The starting design is a 115-residue nanobody that rests all three CDR loops against a largely helical surface of its target, a cyclase from Actinomycetes. All structures and binding effects here are inferred by computation, not observed in experiments.

Target: MFALQIEHAVKDFDMWKAVFDRDPADRAGSGVVAYRIGRPVEDEKYIVVELDFERRDQAEAFLAKLRSSVWDSPDVAPALAGSPQTRVIELVR

Starting nanobody: QLQLVESGGGLVQAGGSMRLSCAASRNIGFDMMGWHRQAPGKQRELVAKIVGDSTDYADSVKGRFTISRDNTKNTVYLQMNSLKVEDTAVYYCAALSWLSAGAYWGQGTQVTVSS

Numbering runs sequentially along each chain, not by an antibody scheme. In CDR3, binder W98 and L99 lie against a hydrophobic patch that includes target I6 and L66. In CDR1, binder F30 meets target P24 and A25, while CDR2 sits beside target R22. Each trial edits the parent, the best design so far.

## Trial 1: D53S/L99F

Binder D53 has no steady contact, while L99 packs against target I6, L66, V70 and P84. Is D53S/L99F a predicted improvement over the parent?

No, it's a step backward. The variant cannot be placed reliably, so contacts offer no explanation, and neither edit can be blamed alone.

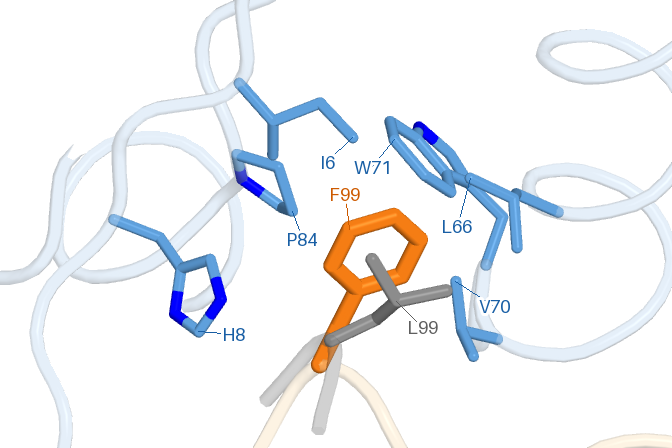
L99F is shown near target I6, L66, V70 and P84, with the old side chain gray, the new one orange and target residues blue. In every panel, a dashed line is a polar contact in that particular model; the text goes by what most predictions agree on, which may be fewer bonds.

## Trial 2: G29E/W98G

Binder G29 grazes target P24. W98 lies against target I6, W16, V19, F20, P24 and L66, with backbone hydrogen bonds to H8 and W16. Does predicted binding survive G29E/W98G intact?

No, it weakens, and no dependable pose emerges. Losing the broad indole ring is a plausible cause, though G29E may contribute.

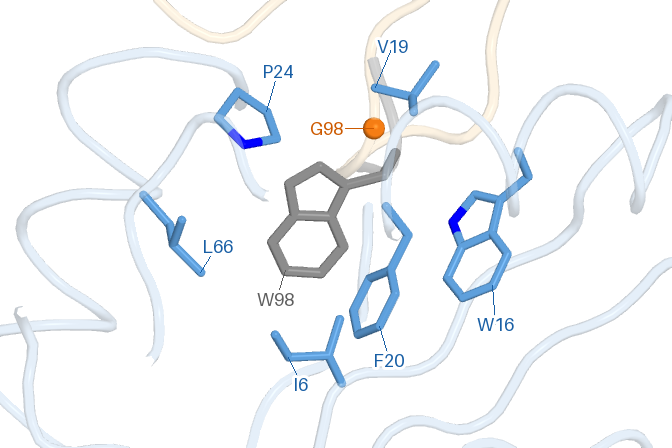
W98G is overlaid on the parent's pose near target W16, V19 and F20.

## Trial 3: R26G/L99R

Binder R26 touches target V70 and hydrogen-bonds to the S69 backbone; binder L99 occupies the hydrophobic patch. True or false: R26G/L99R would cost some binding.

True, binding is predicted to drop, and the pose is uncertain. A charge may suit the patch poorly, or R26's contacts may be missed.

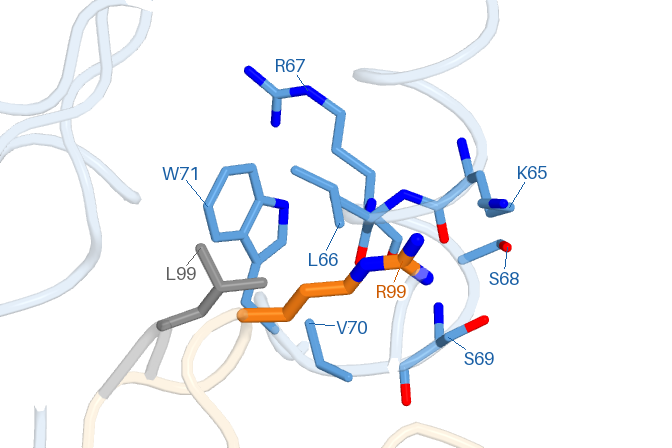
L99R is overlaid on the parent's pose near target L66, V70 and W71.

## Trial 4: M32Y/L96Y

Binder M32 and L96 both touch target V19, and L96 also meets target M15. True or false: M32Y/L96Y would favor binding.

False; it is expected to disfavor binding. No clear pose is found, but two tyrosines might crowd this target helix.

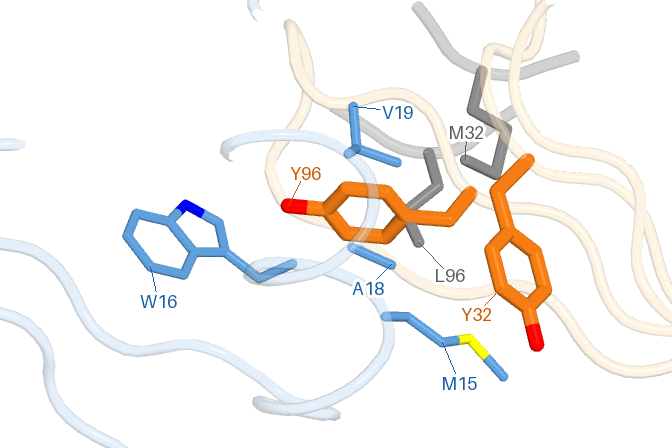
M32Y/L96Y is shown beside target M15, W16, A18 and V19.

## Trial 5: S100D/A101G

Binder S100 brushes target H8, A9 and V10, while binder A101 shares a backbone hydrogen bond with target K11. Does S100D/A101G weaken or strengthen the modelled association?

It strengthens it greatly, and the variant becomes the parent. D100 rests against target K11 and bonds backbone to backbone with K11 and D12; G101 skims target D12, M15 and W16.

The pose shifts. Binder F30 gains target L66, W98 gains target V70, and Y104 hydrogen-bonds to target K11, while binder R26 and M32 lose their hold. Glycine's flexibility may help the backbones pair, but the edits are not tested separately.

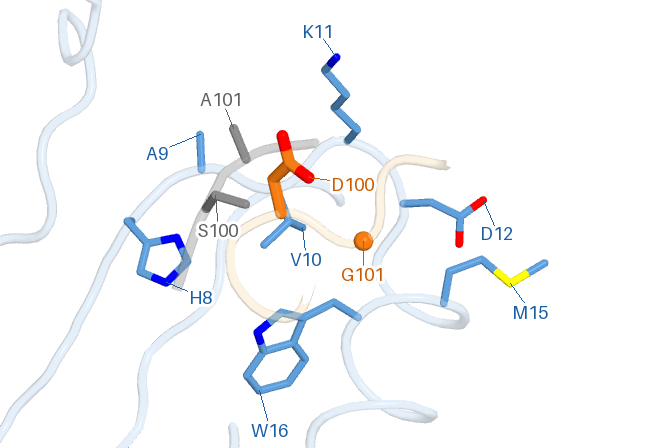
S100D/A101G is shown beside target V10, K11 and D12.

## Trial 6: M32Y/D100L

Binder M32 now only grazes target V19 and R22, while D100 pairs with target K11 and D12. Would M32Y/D100L tighten or loosen the predicted grip?

Loosen it sharply, leaving no reliable pose. Leucine might unsettle the backbone pairing, though the tyrosine could also be responsible.

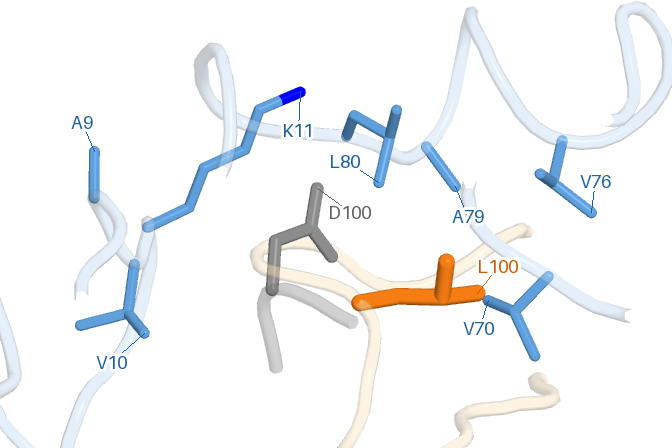
D100L is shown near target V10, K11 and L80.

## Trial 7: S97Y/D100L

Binder S97 lightly touches target V19, and D100 holds the target backbone at K11 and D12. Is S97Y/D100L a computed improvement?

No, it's a long step backward, again without a trustworthy pose. Suspicion falls on D100L, shared with the previous trial, but each variant also adds a bulky tyrosine.

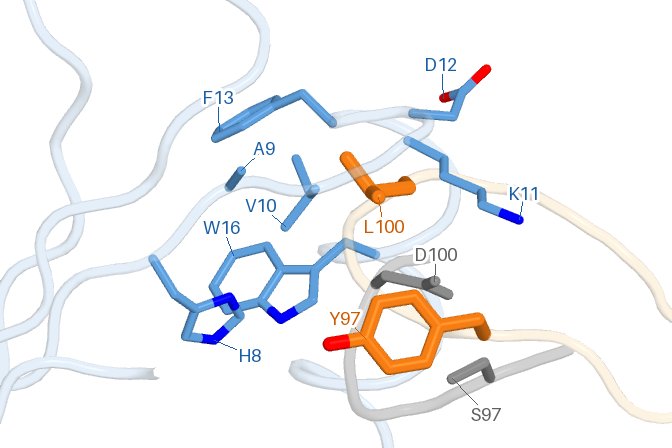
S97Y/D100L is overlaid on the parent's pose near target K11, D12 and W16.

## Trial 8: I28V/L99F

Binder I28 makes no lasting contact, and L99 now packs only against target V70. Does predicted binding survive I28V/L99F intact?

Yes, and it improves, so both edits carry forward. V28 remains unengaged, while F99 reaches target H8, V70, W71 and P84. The larger ring probably fills this partly aromatic pocket better. L99F was part of a losing pair in trial 1, so its value may depend on the shifted pose.

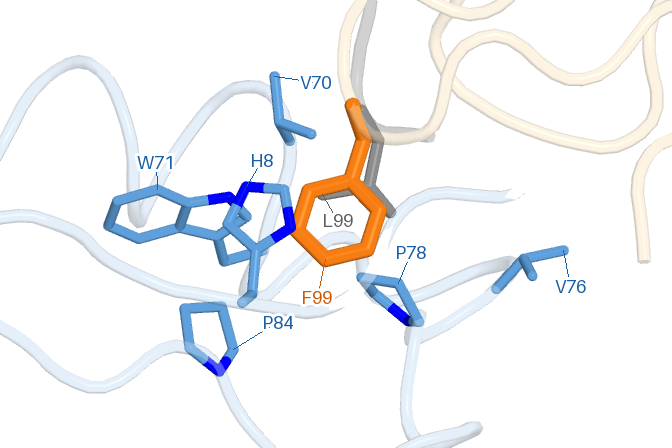
L99F is shown among target H8, V70, W71 and P84.

## Trial 9: G52L

Binder G52, in CDR2, just reaches target P24. True or false: G52L would cost some binding.

True, and the predicted loss is large. L52 packs against target P24, but binder V51 loses that contact, and D100 loses target V10 and its bond to target D12. The added bulk seems to lever the binder out of position.

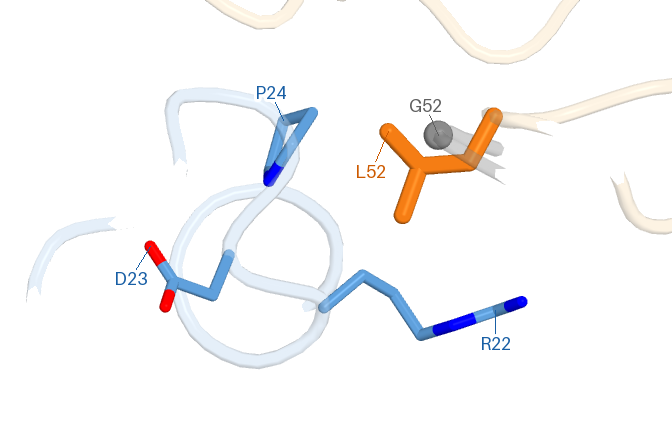
G52L is shown beside target R22, D23 and P24.

## Trial 10: S97G/Y104F

Binder S97 brushes target V19, and Y104 hydrogen-bonds to target K11. True or false: S97G/Y104F would favor binding.

False; computed binding falls. G97 still brushes target V19, but F104 lacks the hydroxyl for the hydrogen bond. That loss, or a floppier loop, may outweigh a new salt bridge from binder D100 to target K11.

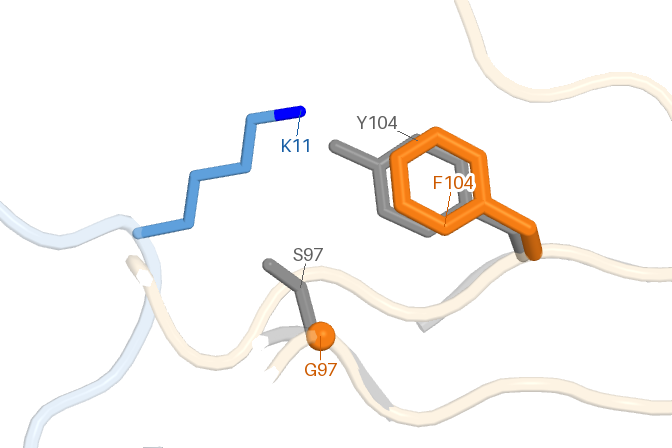
S97G/Y104F is shown with target K11.

## Trial 11: A103E

Binder A103, in CDR3, has no stable partner on the target. Does A103E weaken or strengthen the predicted association?

It does neither, and the parent stays. The glutamate finds no partner either, which probably explains why its charge is tolerated.

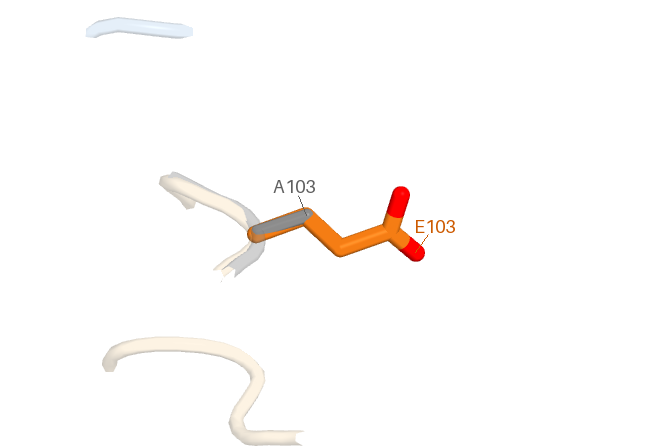
A103E is shown with no target residue close enough to draw.

## Trial 12: F99P

Binder F99 nestles among target H8, V70, W71 and P84. Would F99P tighten or loosen the modelled grip?

Loosen it greatly. Proline meets only target V70 and V76, and binder D100 loses target V10. The small ring likely underfills the pocket and may also constrain the loop.

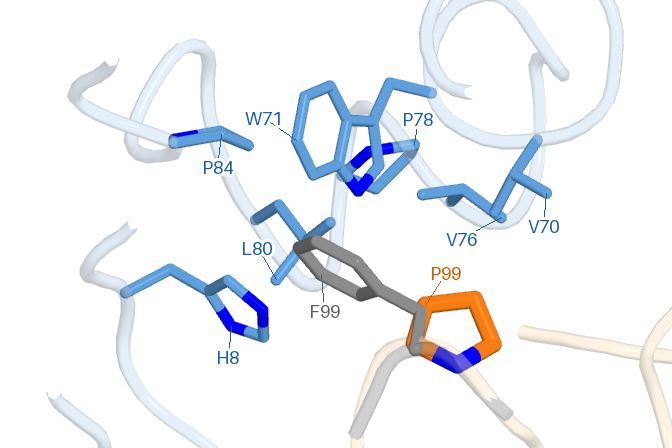
F99P is shown among target H8, V70, W71 and V76.

## Trial 13: D53S

Binder D53, in CDR2, makes no consistent contact. Is D53S alone a predicted improvement?

No, it's on par and is not kept. Serine is equally unengaged, suggesting that this charge matters little in the current pose.

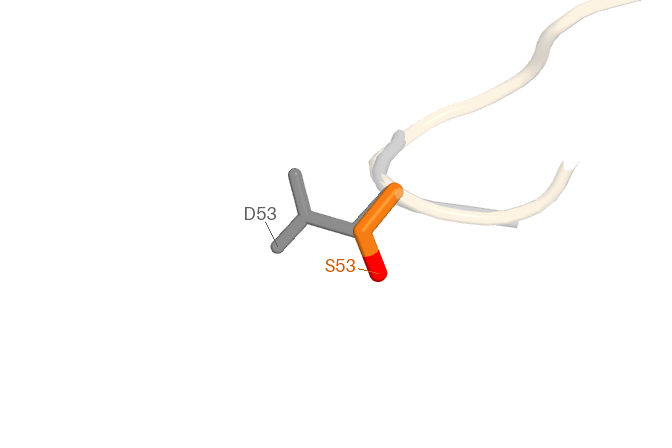
D53S is shown without any target residue in drawing range.

## Trial 14: F99G

The ring of binder F99 contacts target H8, V70, W71 and P84. Does computed binding survive F99G intact?

No, it weakens severely. Glycine only skims the pocket, and binder D100 loses target V10 and its bond to target D12. Binder W98 gains target F20 and D100 gains a salt bridge to target K11, but these apparently cannot replace the ring.

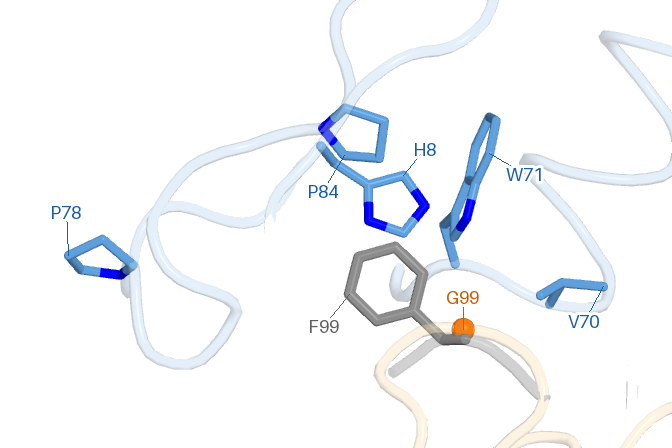
F99G is shown among target H8, W71 and P84.

## Trial 15: F99S/D100V

Binder F99 fills the pocket by target W71, while D100 engages target V10, K11 and D12. True or false: F99S/D100V would cost binding.

True, much predicted binding is lost. S99 makes only glancing contacts. V100 keeps target K11 and reaches L80, but drops V10 and D12. Despite new contacts from binder M32, G101 and A103, the emptied pocket probably dominates, though valine may add to the cost.

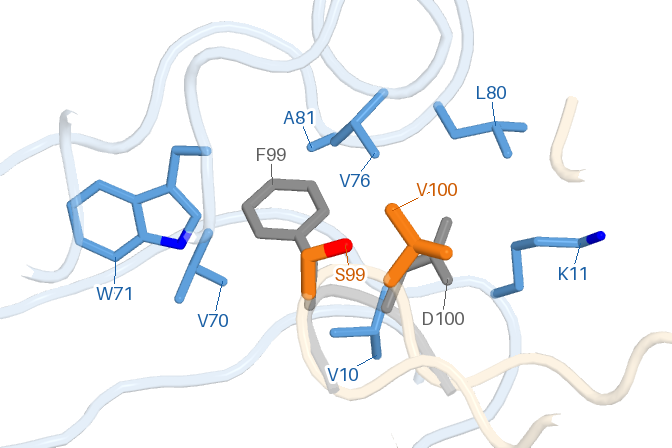
F99S/D100V is shown near target K11, W71 and L80.

## Trial 16: D100T

Binder D100 lies against target V10 and K11 and bonds to the K11 and D12 backbone. True or false: D100T would favor binding.

False; it is predicted to disfavor binding. Threonine keeps the backbone bonds but loses target V10, while binder M32 gains target V19. The side chain therefore seems to matter, perhaps because aspartate's negative charge complements target K11.

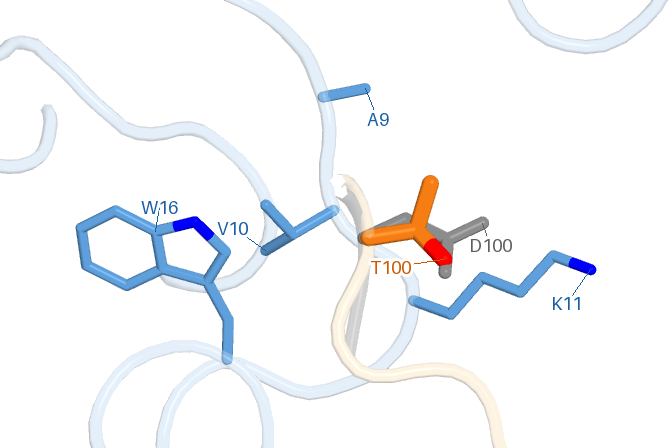
D100T is shown beside target A9, V10 and K11.

## Trial 17: G29I

Binder G29, in CDR1, now has no steady contact. Does G29I weaken or strengthen the expected association?

It strengthens it, and the edit is kept. I29 makes no stable contact itself, but binder N27 gains a hydrogen bond to the backbone of target S69, while F99 loses target V70. The benefit looks indirect, possibly from a stiffer CDR1.

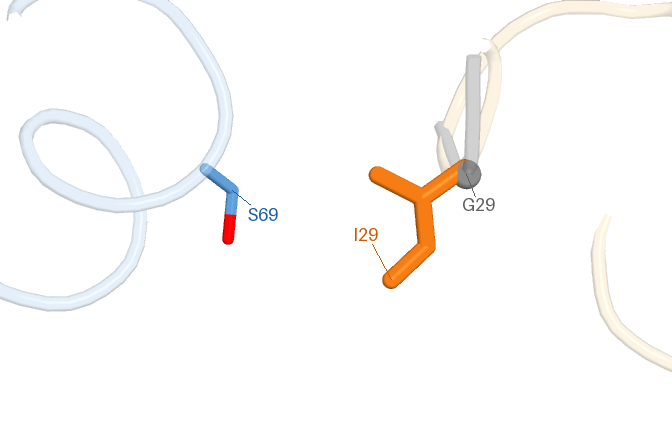
G29I is shown with target S69.

## What does this target want from a binder?

The best design overall carries I28V/G29I/L99F/S100D/A101G. It is predicted to bind far better than the start, with a confidently modelled interface.

Final nanobody: QLQLVESGGGLVQAGGSMRLSCAASRNVIFDMMGWHRQAPGKQRELVAKIVGDSTDYADSVKGRFTISRDNTKNTVYLQMNSLKVEDTAVYYCAALSWFDGGAYWGQGTQVTVSS

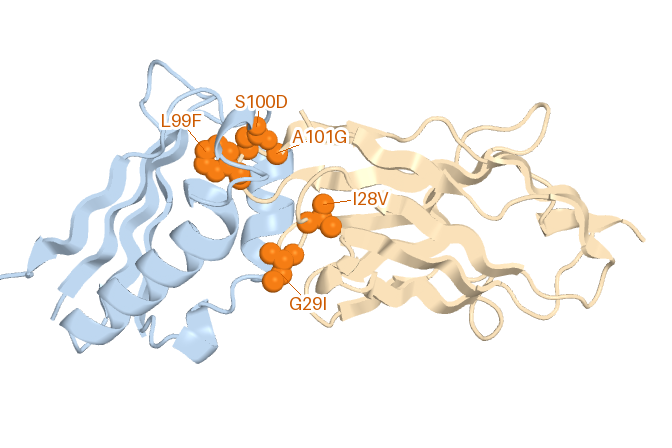
The final complex shows the target in pale blue, the binder in pale orange and the changed side chains as orange spheres.

The predictions favor an aromatic center in CDR3, with W98 against target V19, P24, L66, V70 and W71, and F99 against target H8, W71, L80 and P84. Next to it, they prefer aspartate at binder position 100, followed by glycine, with D100 paired to the target backbone at K11 and D12. The hydroxyl of binder Y104 also appears worth keeping.

Around this center, binder F30, M32, V51 and L96 supply hydrophobic packing, while S54 and D56 meet target R22 with a hydrogen bond and a salt bridge. Isoleucine is favored over glycine at binder position 29.

The predictions argue against small residues or proline at binder position 99, bulk at 52 and replacing D100. Paired edits also cast doubt on removing W98, placing arginine at 99 and adding tyrosines at 32, 96 or 97.